# Fitting a minibinder to a bacterial universal stress protein

The surface covered by the binder combines a β-strand near the target's C-terminus, the hydrophobic face of a neighboring helix, and residues from both ends of the chain. The target is a bacterial universal stress protein, and the binder is a 67-residue miniprotein.

Target sequence: MFPFKKILCPTDFSEPSECGLRMANAMAGRFDTEVVVLNVHKPIPHLPTPRLQASEVVFDVSAYEAQVAEESRENLATLVDSVFDDEVRTRLEVRMGRPADEILAFAEEEKVDAIIIATHGRTGLAHIVFGSVAEKVVRHAKCPVMTVHSCDKA

Starting binder: GKKEYSAKYYAPGLTKEDIREIIEVFLEFYDIDDVSEEDLDKLVERKYEKYKGKDEKHVLNLSVIVN

Predicted starting complex, target first:
Amino acid sequence: MFPFKKILCPTDFSEPSECGLRMANAMAGRFDTEVVVLNVHKPIPHLPTPRLQASEVVFDVSAYEAQVAEESRENLATLVDSVFDDEVRTRLEVRMGRPADEILAFAEEEKVDAIIIATHGRTGLAHIVFGSVAEKVVRHAKCPVMTVHSCDKA
Amino acid sequence: GKKEYSAKYYAPGLTKEDIREIIEVFLEFYDIDDVSEEDLDKLVERKYEKYKGKDEKHVLNLSVIVN
């Protein structure tokens, strides 16, 4: 619904995703919108871990993922400070999982009014991957989606 | 060189005024200030008619080329 009260803006910390954040800042500055900035971290692959004979070491996936989430929140805070005007209300969120799935789940769970997501805007492998996340989000979202395609800014 | 910027907004139920506001944000974001009110009115009308004519997934397409 436009104008939005709450929008979701995913980022993978790349320059293309930052363009999406900058568009979110422009929208929020005009319409008094809360922006939820979300990073989805892929889970660490679980490999069989042998037990040590002299001591029993159990790899605590939950503790490791909590540490990754905290680092991601700190990185989000730095990014948000650099992109968003002070008057824009922001909330920082980190999830673990497949990016498109977690973005879609978060949007429904939080009942966001829209998703703003960048597509690729530079050459390279990472940008093709993020573009496929945007395509899946557009295809499956139950709320409005804005895709931002920025090739470069002079 | 020339640079192309675009955005696509996938949303049902946009009004003409909603489309005008979205276009204004887009123009401000890309520092486009040479659009008169008359030209803006024509652009909004054209985009709304195209948006309204879409089938089950209404899309507002915005693009601009900057020198």

All structures and outcomes here are computed predictions, not measurements.

The binder's first strand pairs with the target through backbone hydrogen bonds to Val145, Thr147 and His149, while its first helix lies against the target's Phe2 and the helix running through Arg22 to Phe31. Each trial makes replacements in the binder and is compared with the reference, the best design so far.

## Trial 1

Is F26D likely to gain or lose affinity for the target? It is predicted to lose a great deal.

Phe26, in the binder's first helix, only grazes the target's Met23, yet the aspartate variant cannot be placed reliably. So light a contact hardly explains the loss. A charge may be costly in these hydrophobic surroundings, or the ring may support the binder's own fold.

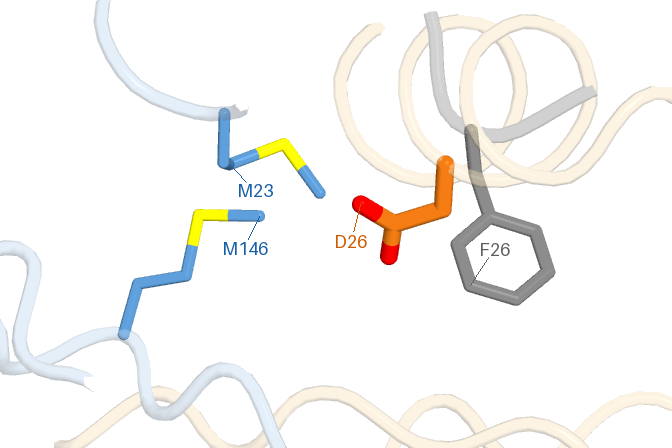
F26D beside the target's Met23 and Met146, with the old side chain gray, the new one orange and target residues blue. These views use one predicted model apiece and draw its polar contacts as dashes; the discussion ignores those that don't recur across predictions.

## Trial 2

Is Y10L worth making? Probably not, as binding is predicted to fall.

The binder's Tyr10 rests on the target's Val138 and forms a backbone hydrogen bond with Val145. With leucine, the binding position becomes uncertain. Leucine could make the same backbone bond, so the likelier cost is the missing ring, or a residue less suited to a strand.

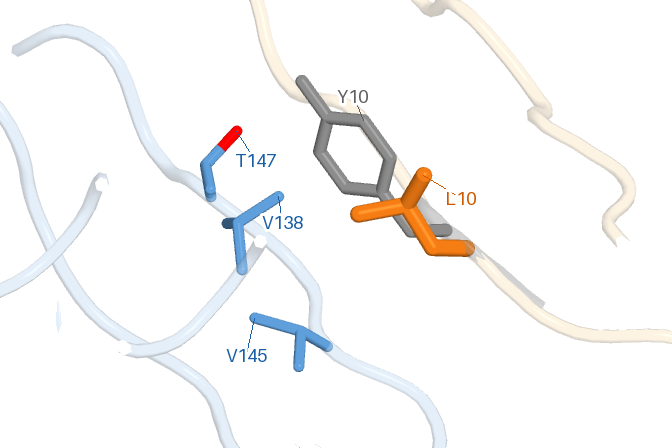
Y10L with the target's Val138, Val145 and Thr147.

## Trial 3

Does S6R/K57F make the binder stick better? No, predicted binding is far worse.

The binder's Ser6 pairs its backbone with the target's His149, whereas Lys57 lies in a loop without lasting target contact. No dependable complex emerges, and the contacts do not reveal which replacement is responsible.

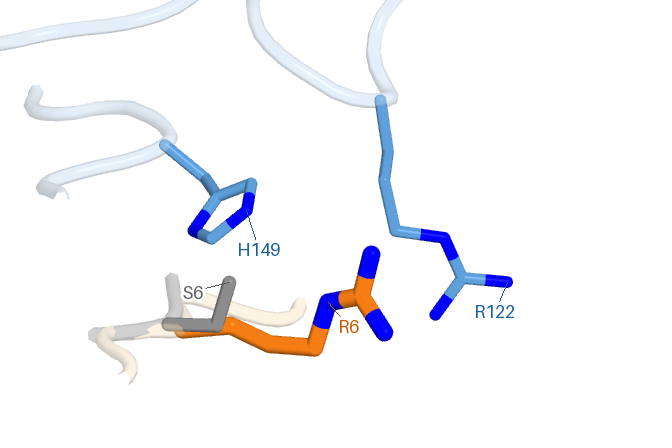
S6R with the target's Arg122 and His149.

## Trial 4

Does A7D/L14M hurt binding? Yes, it is predicted to.

The binder's strand residue Ala7 brushes the target's Thr147, and its loop residue Leu14 brushes Phe2. The variant finds no convincing placement. Aspartate is a poor strand former and costly to bury, which makes it a suspect, but its effect is not separated from methionine's.

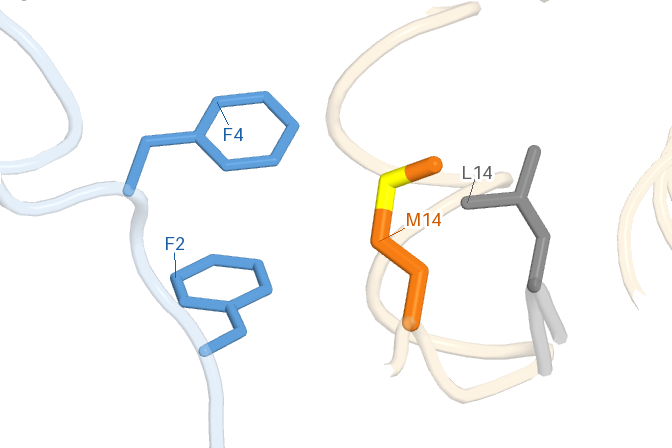
L14M with the target's Phe2 and Phe4.

## Trial 5

Is binding with Y9F tighter, looser or the same? Much tighter, by prediction.

Like the tyrosine before it, Phe9 in the binder's strand sits against the target's Phe4, Pro144, Val145 and Met146. The binder's Phe26 also settles onto the target's Met23. Only a hydroxyl is removed, which suggests that this nonpolar pocket offers it no good partner. The Y9F design becomes the reference.

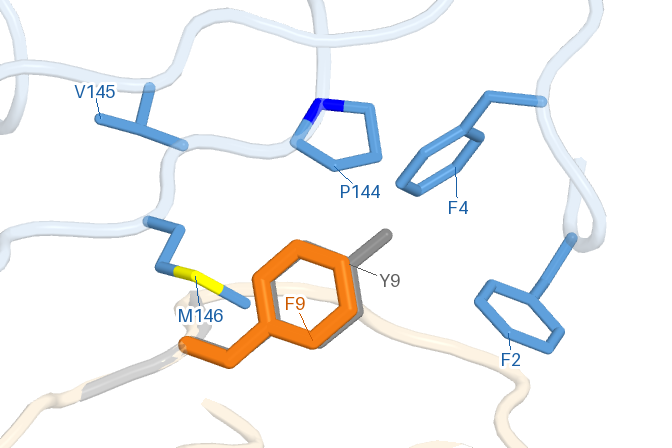
Y9F among the target's Phe2, Phe4, Pro144, Val145 and Met146.

## Trial 6

How does S6K/K8S/F29D fare against the reference? It fares worse in the prediction.

In the binder's strand, Lys6 adds a backbone bond to the target's Ser150, and Ser8 hydrogen-bonds to His149 where lysine leaned on it. In the helix, Phe29 covers the target's Arg22, Met23 and Cys151; aspartate gives these up, touching Ala26 and forming a salt bridge with Lys153. The new polar contacts plausibly fail to repay the lost aromatic packing, though no single replacement can be blamed.

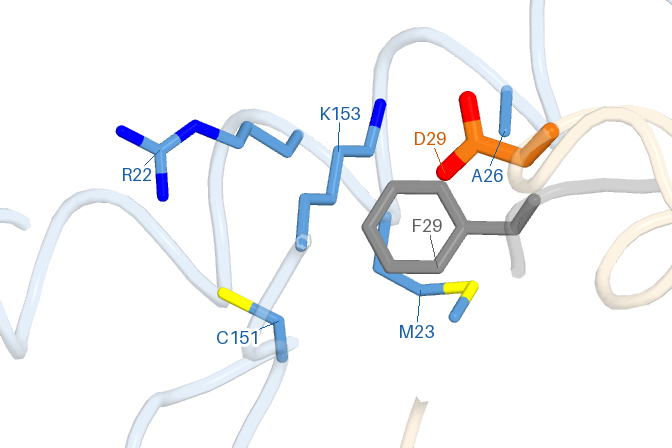
F29D with the target's Arg22, Met23, Ala26, Cys151 and Lys153.

## Trial 7

Is S36T likely to gain or lose affinity? Likely neither; predicted affinity holds.

This binder loop position makes no persistent target contact as serine or threonine, so the extra methyl group has little to act on. The reference stays.

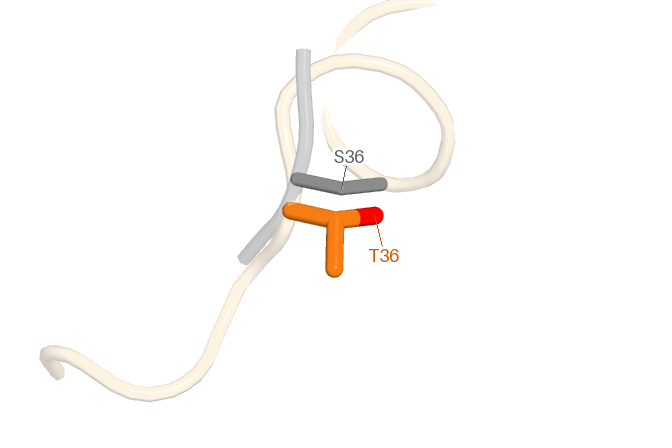
S36T, with no target residue close enough to be drawn.

## Trial 8

Is V25L/K57R worth making? Not for binding, where little change is expected.

The binder's Val25 nestles against Ala26, Met27, Arg30 and Phe31 of the target helix. Leucine reaches Met23 but leaves Phe31, and binder position 57 stays out of contact. The binder's Glu21 and Glu28 gain salt bridges to the target's Arg30, while its Tyr5, Phe9 and Phe26 lose some packing. These changes may cancel, and neither replacement is kept.

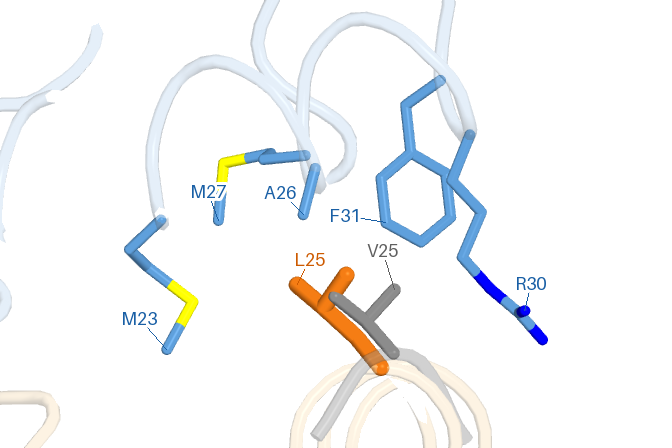
V25L against the target's Met23, Ala26, Met27, Arg30 and Phe31.

## Trial 9

Does S6N/K8R/F26R make the binder stick better? No, it is predicted to make binding much worse.

In the reference, the binder's Ser6 and Lys8 pair with the target's His149 and Thr147, and Phe26 lies on Met23. The variant has no trustworthy docked structure. As in trial 1, a charge replaces Phe26, a plausible cause, although the strand replacements may contribute.

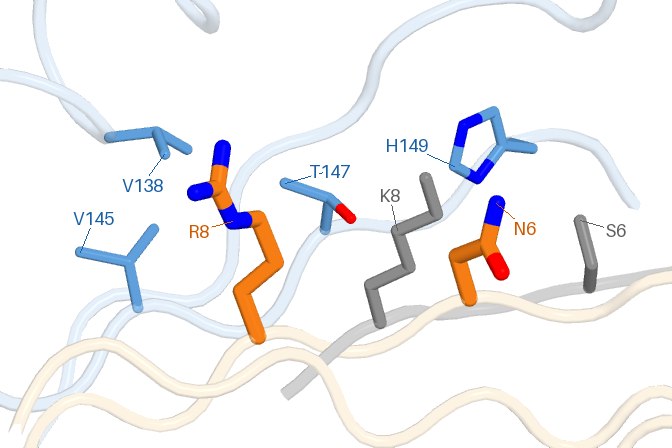
K8R and S6N with the target's Val138, Val145, Thr147 and His149.

## Trial 10

Does S6Q/K8N/V25W hurt binding? No, predicted binding is essentially unchanged.

The binder's Gln6 and Asn8 preserve the backbone pairing, and side-chain contact with the target's His149 passes from position 8 to position 6. Trp25 keeps valine's partners and extends to the target's Met23 and Met146. The site evidently has room for a large ring, but broader contact brings no net benefit here. The reference stays.

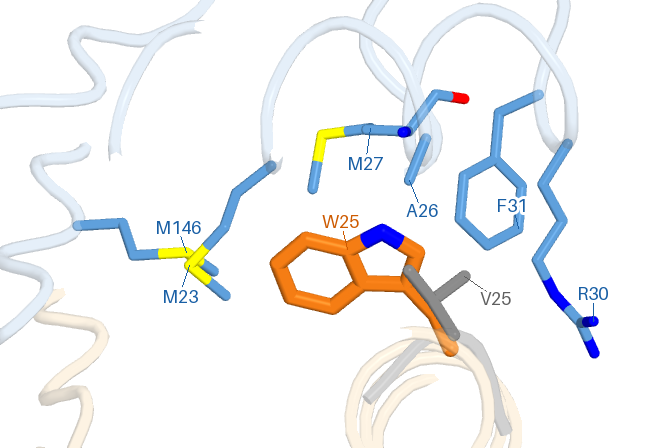
V25W with the target's Met23, Ala26, Met27, Arg30, Phe31 and Met146.

## Trial 11

Is binding with K8P/V25A tighter, looser or the same? The prediction is far looser.

The binder's Lys8 bonds to the backbone of the target's Thr147, and Val25 packs against the target helix. With both replaced, the arrangement of the complex is unresolved. Proline lacks the amide hydrogen used in strand pairing, and alanine offers less hydrophobic surface, so either could be at fault.

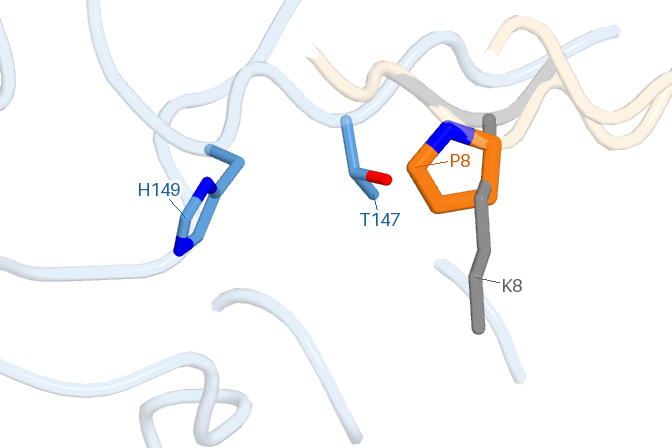
K8P with the target's Thr147 and His149.

## Trial 12

How does F9N/Y10E/F26M fare against the reference? It is predicted to fare worse.

The binder's Phe9 fills the pocket by the target's Phe4, and Tyr10 covers Val138, but neither Asn9 nor Glu10 holds a stable contact. Met26 still meets the target's Met23. The binder shifts, bringing its Leu14 and Ile22 onto the target's Phe4 and losing the backbone bond to His149. The two polar replacements probably remove the strand's hydrophobic anchors.

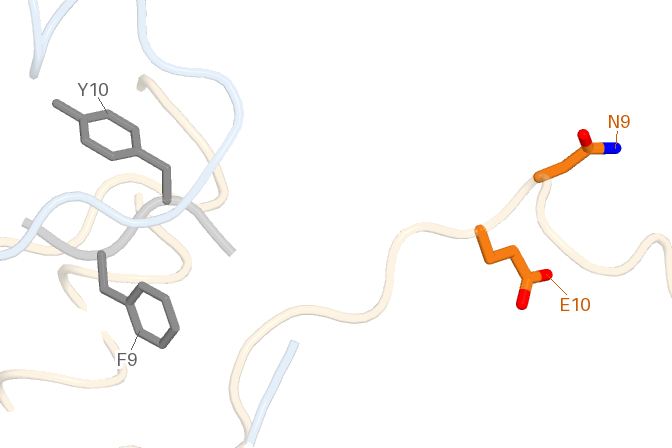
F9N and Y10E, with the old binder laid onto the new pose and no target residue close enough to be drawn.

## Trial 13

Is A7V/K8N/V25L likely to gain or lose affinity? It is predicted to gain.

Where the binder's Ala7 only skims the target strand, valine packs against Met146 and Val148. Asn8 keeps the backbone bond to the target's Thr147 but lets go of His149. Leu25 again trades the target's Phe31 for Met23, and the binder's Glu21 and Glu28 form salt bridges with Arg30, while its Phe26 loses packing.

K8N and V25L have each appeared in a neutral trial, which points toward the strand-favoring, hydrophobic Val7 without isolating it. All three replacements enter the reference.

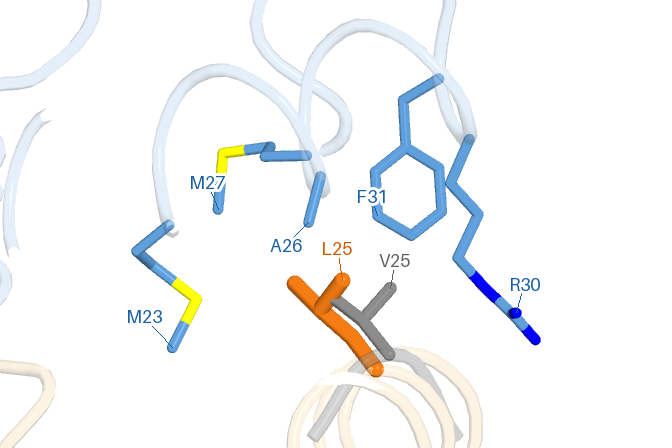
V25L beside the target's Met23, Ala26, Met27, Arg30 and Phe31.

## Trial 14

Is S6I worth making? Not for binding, which is expected to stay about level.

The binder's Ile6 retains serine's backbone bond to the target's His149 and adds packing on His149 and Ile128. That extra contact appears to count for little, so serine stays.

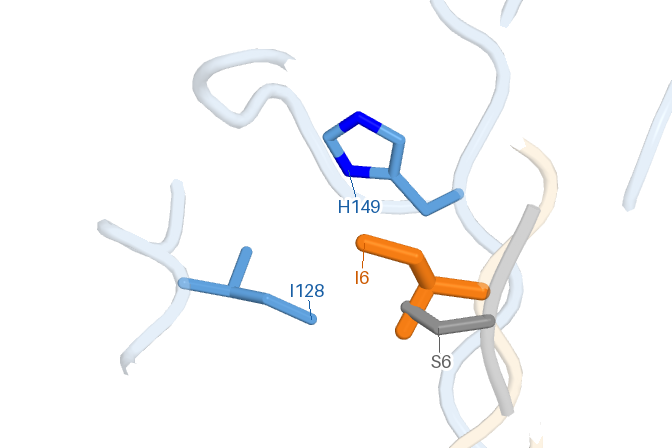
S6I with the target's Ile128 and His149.

## Trial 15

Does V7W/E24A/L25F make the binder stick better? No, modelled binding is worse.

The binder's Trp7 adds the target's Met23 to valine's contacts, and Phe25 adds Phe31 to leucine's. Ala24, however, cannot make glutamate's salt bridge to the target's Arg30, and the bridge from the binder's Glu21 disappears too. Lost charge pairing or crowding by two larger rings could explain the decline.

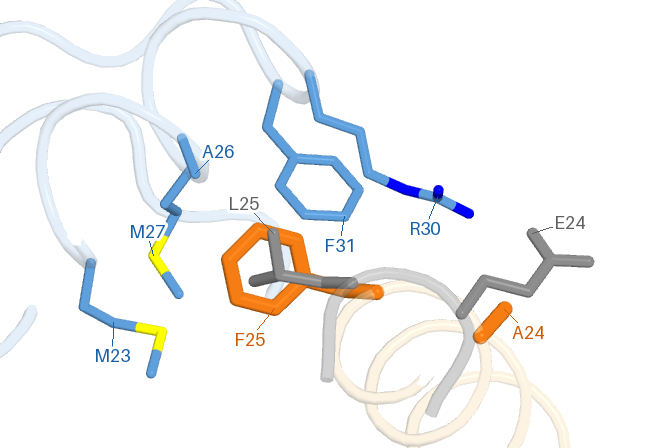
L25F and E24A with the target's Met23, Ala26, Met27, Arg30 and Phe31.

## Trial 16

Does K3A/E4T/N8K hurt binding? No, it is predicted to change little.

Along the binder's strand, Ala3 forfeits lysine's salt bridge to the target's Asp152. Thr4, like glutamate, lies only lightly against His149 and Ser150, and Lys8 keeps the backbone bond to Thr147. This peripheral salt bridge seems dispensable, and the reference stays.

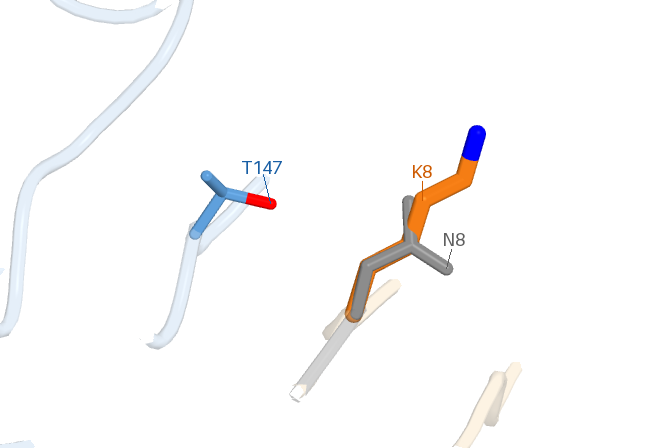
N8K with the target's Thr147.

## Trial 17

Is binding with V7I/I22V tighter, looser or the same? It is predicted to be tighter.

The binder's Ile7 keeps valine's contacts with the target's Met146 and Val148, and the smaller Val22 in the helix still meets Phe2. The new contacts arise elsewhere, as the binder's Phe9, Ala11 and Leu14 all pack against the target's Met1. The pair may let the target's N-terminus settle closer, though neither replacement is tested alone. Both join the reference.

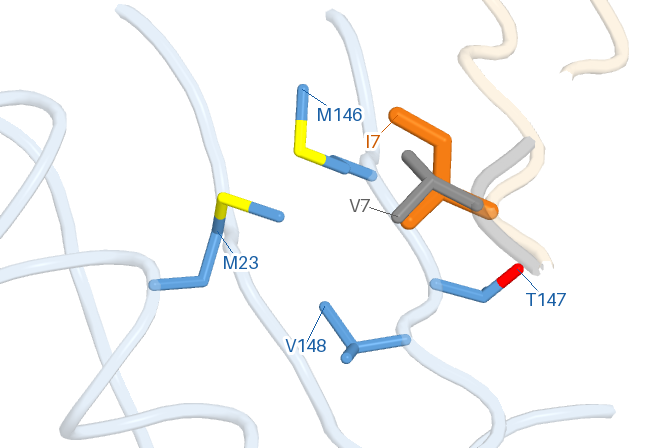
V7I with the target's Met23, Met146, Thr147 and Val148.

## Trial 18

How does I7V/L40I fare against the reference? About equally, in the prediction.

The binder's Val7 retains the target's Met146 but loses Val148. Position 40, in the binder's second helix, has no regular target contact with either side chain. Valine thus seems nearly as suitable as isoleucine at position 7, hinting that I22V matters in trial 17. The reference stays.

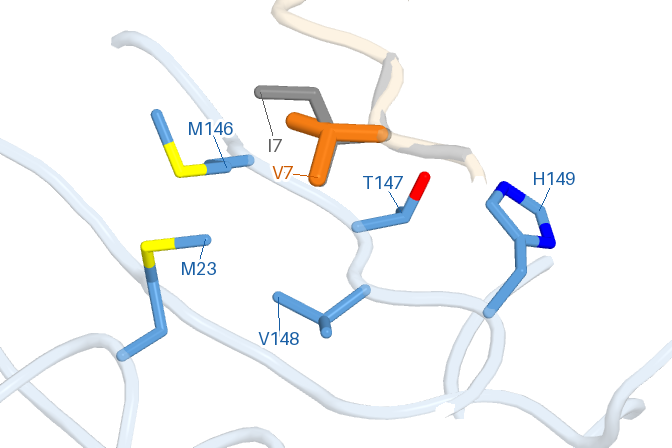
I7V with the target's Met23, Met146, Thr147, Val148 and His149.

## What the target wants from a binder

The best design overall is the one from trial 17, carrying A7I/K8N/Y9F/I22V/V25L. Its modelled interface is confident, and it is predicted to bind far better than the starting design.

Final binder: GKKEYSINFYAPGLTKEDIREVIELFLEFYDIDDVSEEDLDKLVERKYEKYKGKDEKHVLNLSVIVN

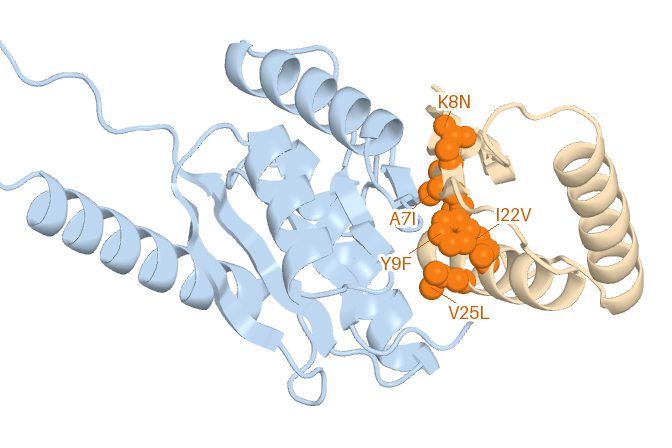
The final complex, with the target pale blue, the binder pale orange and side chains that differ from the start as orange spheres.

The predictions favor a binder strand paired through positions 6, 8 and 10 with the target's His149, Thr147 and Val145. Binder positions 6 and 8 accept several side chains, while the hydrophobic anchors are more selective. Phenylalanine at position 9, in the pocket by the target's Phe4 and Met146, gives the clearest single gain. Tyrosine suits position 10 over the target's Val138, and valine or isoleucine suits position 7 against Met146.

In the binder's helix, the favored designs have valine at 22 against the target's Phe2, a hydrophobic residue such as leucine at 25, and phenylalanines at 26 and 29. Glutamates at 21, 24 and 28 pair with the target's Arg30.

The predictions argue against a charge at binder position 26 and leucine at 10. On the weaker evidence of combined replacements, they also disfavor proline in the paired strand, polar replacements for its aromatic anchors, aspartate at 7 or 29, and large rings at both 7 and 25 together with the loss of Glu24. Adding contacts does not by itself improve predicted binding.